# Antibody Fv edits against a mycobacterial acyl carrier protein

An aspartate on a helix of the target, acyl carrier protein from Mycobacteriaceae, pairs with both a lysine and an arginine of the starting antibody. All structures and outcomes here are computed, and none has been confirmed by experiment.

Target: MKPSTPEAVSAALTEILRDDMNVDVRRVTPESRLIDDVGLDSVAFAVGMVAIEDKLGVALSEEDLLSCDTVGDLEAAILIKVPAAQANS

Starting Fv: VH: EVQLVQSGAEVKKPGASVKVSCKASGYTFTSYYMHWVRQAPGQGLEWIGYIDPSTGRATYARKFQGRVTMTADTSTSTVYMELSSLRSEDTAVYYCARPEKSSRGSFAYWGQGTLVTVSS VL: DVQVTQSPSSLSASVGDRVTITCRSSQSLQTNLGYSGLSWYLHKPGKAPQLLIYEASKRASGVPDRFSGSGSGTDFTLTISSLQPEDFATYYCQQSLMPPVTFGQGTKVEIK

Computed backbone of the complex, before any changes:
């Protein structure tokens, strides 16, 4: 079951950062820059994209990632792409 | 300079369709989602949906699902919003809007608006 | 869906007054990582809306510093510290944390 609320999506992203991308999430803020502050390289981004699609069902394009500077940018990009779940009638 | 230029006003009869265009310039077209928002006379702002121009995928508000189609033409840097089965309550000014950052839903740039009037 | 509700629906004020508008969300707009999906807009008849504040408290480019946003979670405030004649408009809050994007009903600010 994939997360569908803002709290669940944010928690899953926090786990991906910590577990799959080896980020020290205790000091991360929305203003933390993905490269300059968090220190992600191309390998970490590749791992993160796979994990985000696998665990959250969100496919980020290269264009999406190029426009993300901060953790807040990344989280917003994921949140806006999570479809509003509607119960089938 | 970011600019969003919309097509001109339209007058339609109930049951018809309208297709509004929004031509973007001054930025990398495929790097930002384009949203559509409308305002009916005397009403507030209402979100219709967005399109990702890099993939052509769109997301629509439930109210418009089944009646709205958004498309993008990367060769002309233009997005389109088509609304079908028009009713008088669809009379509104329609805006395209681009986020300040592609990953955000805060609309820093807006088209000039397109008045669509639906009357018998 | 997330709903946002503004208060008041309208107000009258004089040039130079401090004006406060509130926005309440039906659920928290702030994430575990601290992102907040709340924006404020100014809208005048015949013109496109203008972004004032994003992420609850960040001023958009070119917006005068008399405009400020505050709040977190479910309760947010737009403040105009000294109302100017050009601030006579309708103001909207907006949540964009997740689709569908929703706007408050608007607050009309009229000059006495």
């Amino acid at each position: 079951m994939k997360p569908s609320t803002p709290e669940a999506v944010s928690a899953a992203l926090t786990e991906i950062l910590r577990d799959d991308m080896n980020v020290d999430v205790r000091r991360v803020t929305p203003e933390s820059r993905l490269i300059d502050d968090v220190g992600l390289d191309s390998v970490a981004f590749a791992v993160g994209m796979v994990a985000i699609e696998d665990k959250l069902g969100v496919a980020l394009s290269e264009e999406d990632l190029l426009s993300c500077d901060t953790v807040g940018d990344l989280e917003a990009a994921i949140l806006i792409k999570v479809p509003a779940a509607q119960a089938n009638s | 300079e970011v600019q969003l230029v919309q097509s001109g006003a339209e007058v339609k009869k109930p049951g018809a369709s309208v297709k509004v265009s929004c031509k973007a310039s001054g930025y990398t077209f495929t790097s930002y989602y384009m949203h559509w928002v409308r305002q009916a006379p005397g009403q507030g702002l209402e979100w219709i949906g967005y399109i990702d121009p890099s993939t052509g995928r769109a997301t629509y508000a439930r109210k418009f699902q089944g009646r709205v189609t958004m498309t993008a033409d990367t060769s002309t840097s233009t997005v389109y919003m088509e609304l079908s089965s028009l009713r008088s309550e669809d009379t509104a000014v329609y805006y395209c809007a681009r986020p300040e950052k592609s990953s955000r839903g805060s609309f820093a740039y807006w088209g000039q608006g397109t008045l669509v009037t639906v009357s018998s | 869906d997330v709903q946002v509700t503004q208060s008041p629906s309208s107000l009258s004020a004089s040039v130079g007054d401090r004006v406060t508008i509130t926005c309440r969300s039906s659920q928290s707009l702030q994430t575990n990582l601290g992102y907040s999906g709340l924006s404020w807009y100014l809208h005048k008849p015949g013109k496109a809306p203008q972004l004032l504040i994003y992420e609850a408290s960040k001023r958009a480019s070119g917006v005068p510093d008399r405009f400020s946003g505050s709040g977190s979670g479910t309760d947010f405030t737009l403040t105009i510290s000294s109302l100017q004649p050009e601030d006579f408009a309708t103001y909207y809050c907006q949540q964009s944390l997740m689709p569908p994007v929703t706007f408050g009903q608007g607050t009309k600010v009229e000059i006495k």

Numbering is sequential along each chain. Antibody residues are marked heavy or light, and unmarked residues belong to the target. Each mutant is compared with the parent sequence, the best design up to that point.

## Light Y35L

In the light Y35L mutant, predicted binding is stronger than in the parent sequence. The CDR-L1 tyrosine rests against A76 and L79, while leucine sits on E75 and A76 of the same helix. Elsewhere, heavy Y33 trades its contact with K81 for a hydrogen bond to D64. The smaller side chain may let the antibody settle differently against the helix. The edit is carried forward.

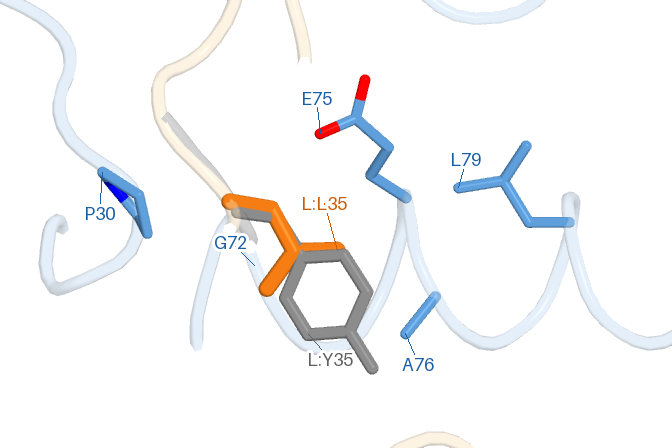
Light Y35L near target E75, A76 and L79, with the old side chain gray, the new one orange and target residues blue. Here and below, any dashes link polar atoms that lie close in one sampled model; the description keeps to bonds found in a majority of the models.

## Light S28T

The light S28T mutant is expected to bind about as well as the parent sequence. Serine in CDR-L1 only grazes E7, whereas threonine, with its extra methyl group, lies against it. That added contact seems too minor to matter, and serine stays.

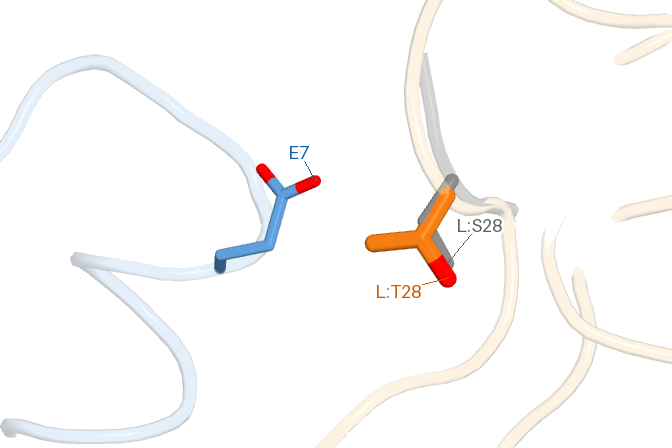
Light S28T beside target E7.

## Heavy K101S

Heavy K101S matches the parent sequence in the predictions. The CDR-H3 lysine lies against D73 and forms a salt bridge with it, while serine makes no lasting contact. The hydrogen bond from heavy Y33 to D64 also goes. Heavy R104 pairs with D73 too, which may make the lysine dispensable. The edit is not kept.

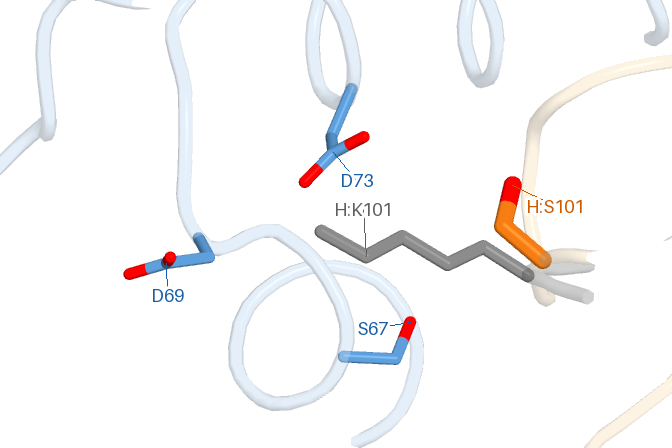
Heavy K101S with target S67, D69 and D73.

## Heavy S102R

Heavy S102R is predicted to enhance affinity greatly. In the parent sequence, this CDR-H3 serine has no stable partner. Arginine reaches E63, D64 and S67 and forms a salt bridge with D64. Heavy R104 gains contact with A76, although heavy S31, heavy S103 and heavy R104 lose hydrogen bonds. A long, positive side chain apparently suits this acidic patch enough to outweigh those losses. The edit joins the parent sequence.

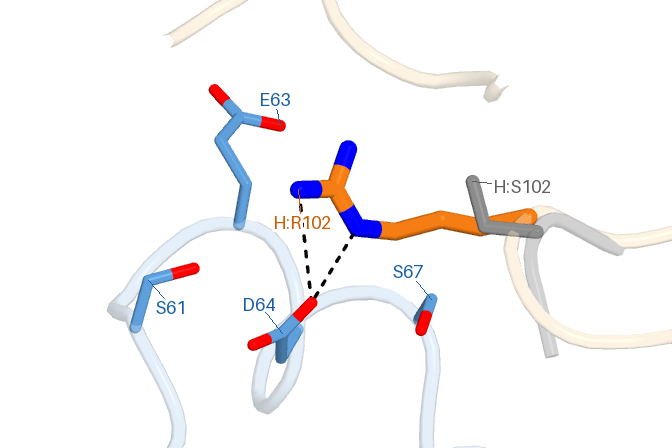
Heavy S102R with target E63, D64 and S67.

## Heavy S54Y

With heavy S54Y, modelled binding is about as tight as in the parent sequence. The CDR-H2 serine scarcely reaches E63, while tyrosine leans on it, and heavy S31 regains its hydrogen bond to that glutamate. Covering a charged side chain with a ring may offer little net benefit. Serine stays.

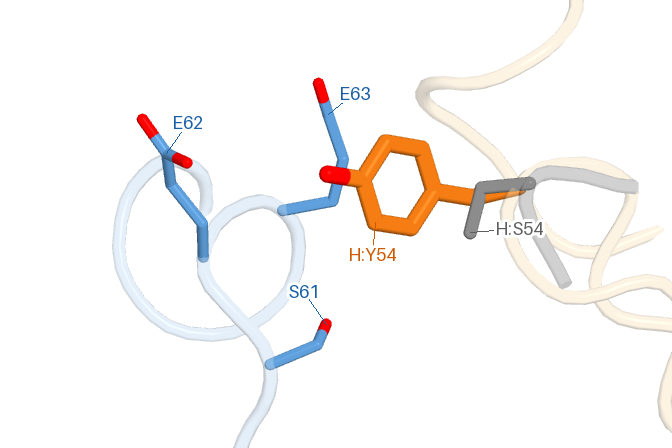
Heavy S54Y near target S61, E62 and E63.

## Heavy R102D

According to the structural model, heavy R102D sharply decreases binding. The arginine's contacts with E63, D64 and S67 vanish, and aspartate puts a negative charge near D73. Heavy K101 loses its salt bridge to D73, and heavy Y33 its hydrogen bond to D64. Repulsion probably adds to the cost of removing arginine. The edit is dropped.

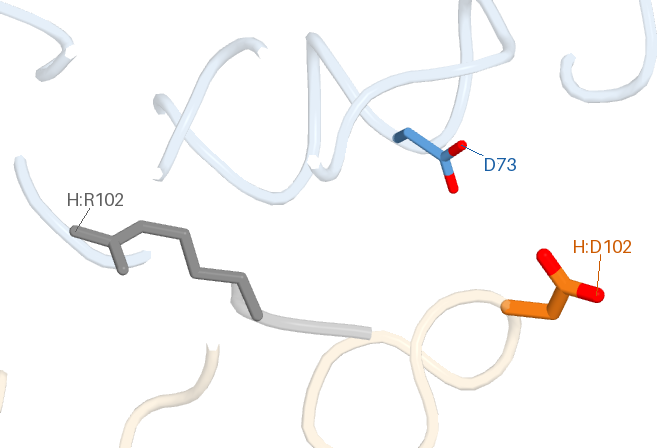
Heavy R102D near target D73, with the old binder laid onto the new pose.

## Light K58R

In the light K58R mutant, computed binding is about as strong as in the parent sequence. Lysine and arginine at this CDR-L2 position both form a salt bridge with E31 in a target loop, so either positive group seems to serve. Lysine stays.

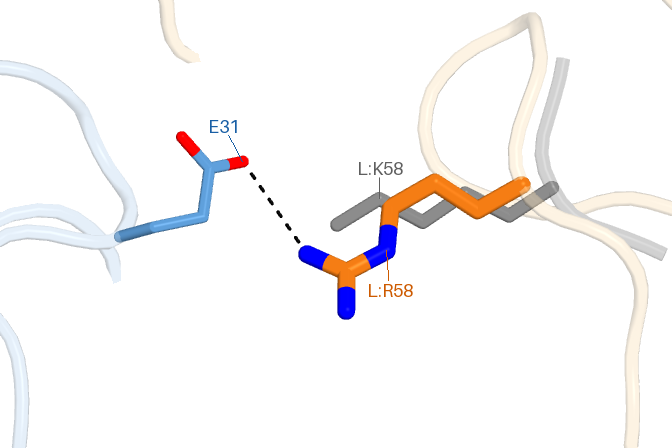
Light K58R beside target E31.

## Heavy R102N

The heavy R102N mutant is expected to bind far worse. Asparagine gives up the contacts with E63, D64 and S67 and only brushes I80, while heavy Y50 loses its hydrogen bond to the I80 backbone. Since asparagine is neutral, a large loss here evidently does not require charge repulsion. Arginine stays.

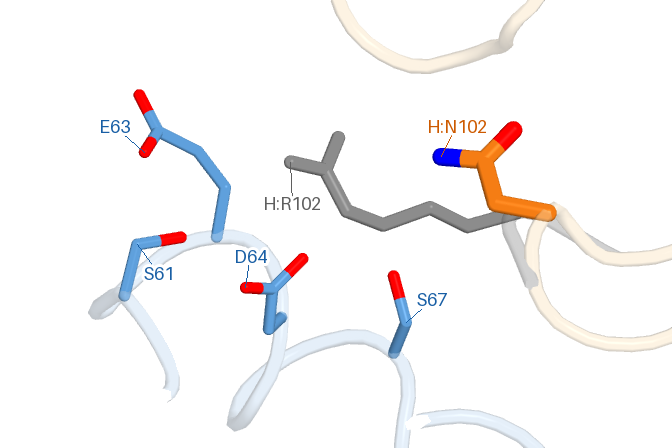
Heavy R102N with target E63, D64 and S67.

## Heavy S103E

Heavy S103E underperforms the parent sequence in the predictions. The CDR-H3 serine touches A77. Glutamate keeps that contact, adds A76 and hydrogen-bonds to S67, but it also brings a negative charge close to D64. Repulsion likely outweighs the extra contacts, and the edit is dropped.

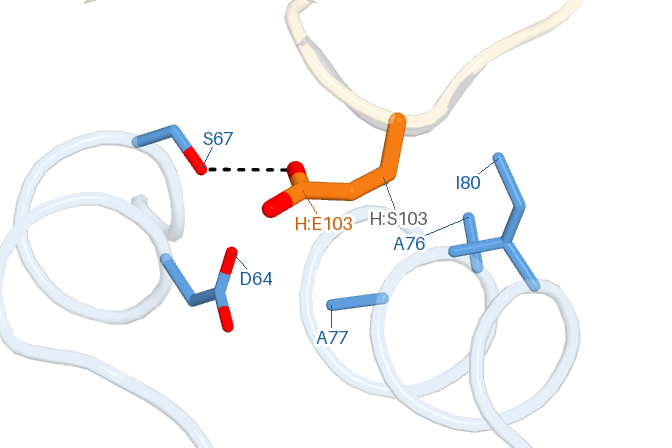
Heavy S103E among target D64, S67, A76 and A77.

## Heavy R102G

Heavy R102G is predicted to reduce affinity. Glycine has no side chain to span E63, D64 and S67, and it only skims D73 and A76. Heavy K101 loses its salt bridge to D73. Heavy R104 picks up one with D64, which may explain why glycine costs less than aspartate or asparagine. The parent sequence stands.

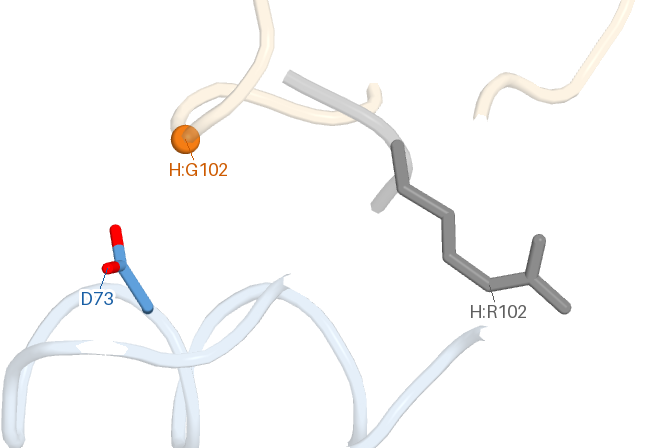
Heavy R102G near target D73, with the old binder superposed on the new pose.

## Heavy R104S

With heavy R104S, the antibody is modelled to bind much like the parent sequence. This CDR-H3 arginine touches G72 and A76 and pairs with D73, while serine holds no consistent contact. Heavy K101 keeps its own salt bridge to D73, suggesting that either partner is enough for that aspartate. The edit is not kept.

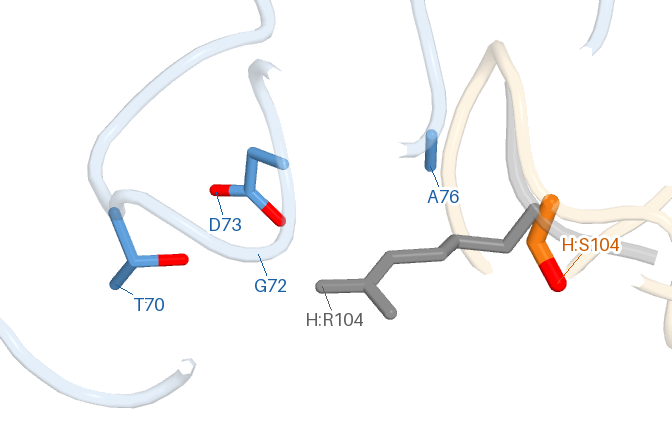
Heavy R104S with target G72, D73 and A76.

## Heavy R102H

In the structural model, heavy R102H decreases binding. Histidine finds no lasting partner in place of E63, D64 and S67, and new contacts from heavy S31 and heavy S54 to E63 do not make up the difference. Shorter and mostly uncharged at neutral pH, histidine probably lacks both the reach and the charge for this patch. Arginine stays.

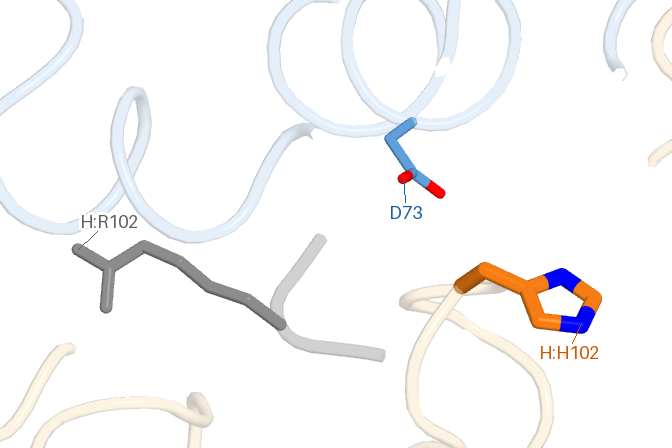
Heavy R102H near target D73, with the old binder overlaid on the new pose.

## Light V101L

In the light V101L mutant, predicted binding is stronger than in the parent sequence. The CDR-L3 valine makes no regular contact, whereas the longer leucine reaches I80, plausibly extending the hydrophobic cover over it. Light N32 gains packing against S10 and light M98 against P83, while light L35 shifts from A76 to P30. The edit is carried forward.

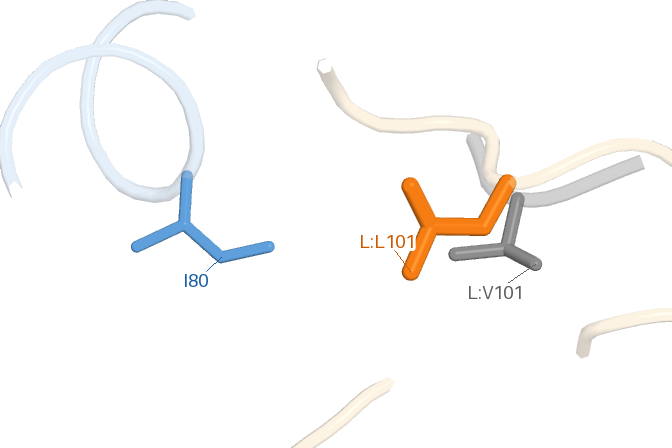
Light V101L beside target I80.

## Light N32I

The light N32I mutant is expected to bind about as well as the parent sequence. Both CDR-L1 residues touch S10 and hydrogen-bond to it through their backbone, and isoleucine adds contact with A11. A backbone bond needs no particular side chain, which may explain the tolerance. Asparagine stays.

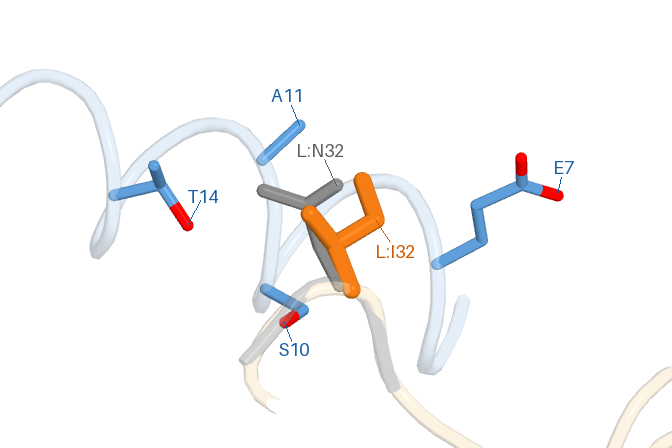
Light N32I with target E7, S10, A11 and T14.

## Heavy Y33D

Heavy Y33D falls below the parent sequence in the predictions. The CDR-H1 tyrosine hydrogen-bonds to D64 and lies against I80. Aspartate instead forms a salt bridge with K81, as does heavy D52, and heavy R102 gains one with E31. However, heavy Y50 loses its packing against I80, and heavy K101 its bridge to D73. The new charge pairs apparently cannot replace what is lost, and the edit is dropped.

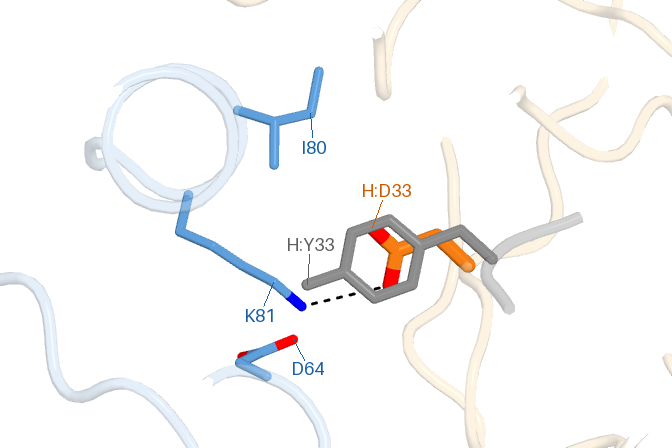
Heavy Y33D with target D64, I80 and K81.

## Final design

The best design carries heavy S102R and light Y35L/V101L. It ranks far above the start, and its interface is predicted with confidence.

Final Fv: VH: EVQLVQSGAEVKKPGASVKVSCKASGYTFTSYYMHWVRQAPGQGLEWIGYIDPSTGRATYARKFQGRVTMTADTSTSTVYMELSSLRSEDTAVYYCARPEKRSRGSFAYWGQGTLVTVSS VL: DVQVTQSPSSLSASVGDRVTITCRSSQSLQTNLGLSGLSWYLHKPGKAPQLLIYEASKRASGVPDRFSGSGSGTDFTLTISSLQPEDFATYYCQQSLMPPLTFGQGTKVEIK

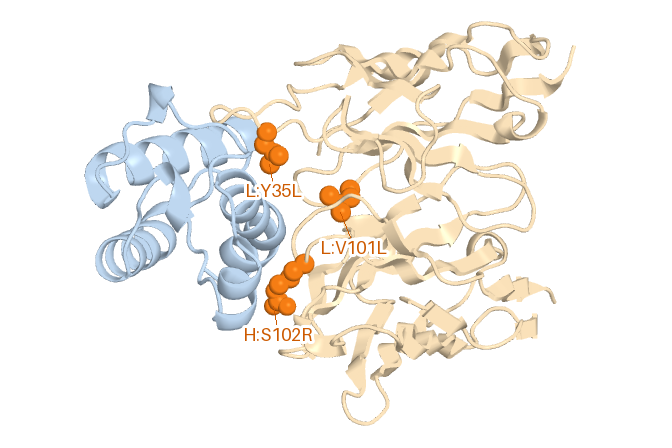
The final complex, with the target pale blue, the binder pale orange and side chains that differ from the start as orange spheres.

## What the target wants

The predictions favor, above all, arginine at heavy 102, reaching the acidic patch at E63 and D64. Serine, glycine, histidine, asparagine and aspartate all do worse there. They also favor nonpolar cover over I80, from leucine at light 101 and tyrosine at heavy 33, and leucine over tyrosine at light 35.

The salt bridges to D73 from heavy K101 and heavy R104 each appear dispensable alone, though removing both is untested. Extra contact at light 28, light 32 or heavy 54 brings no clear gain. The predictions argue against acidic side chains at heavy 33, 102 and 103, which face an already negative surface, even when those side chains add hydrogen bonds or salt bridges.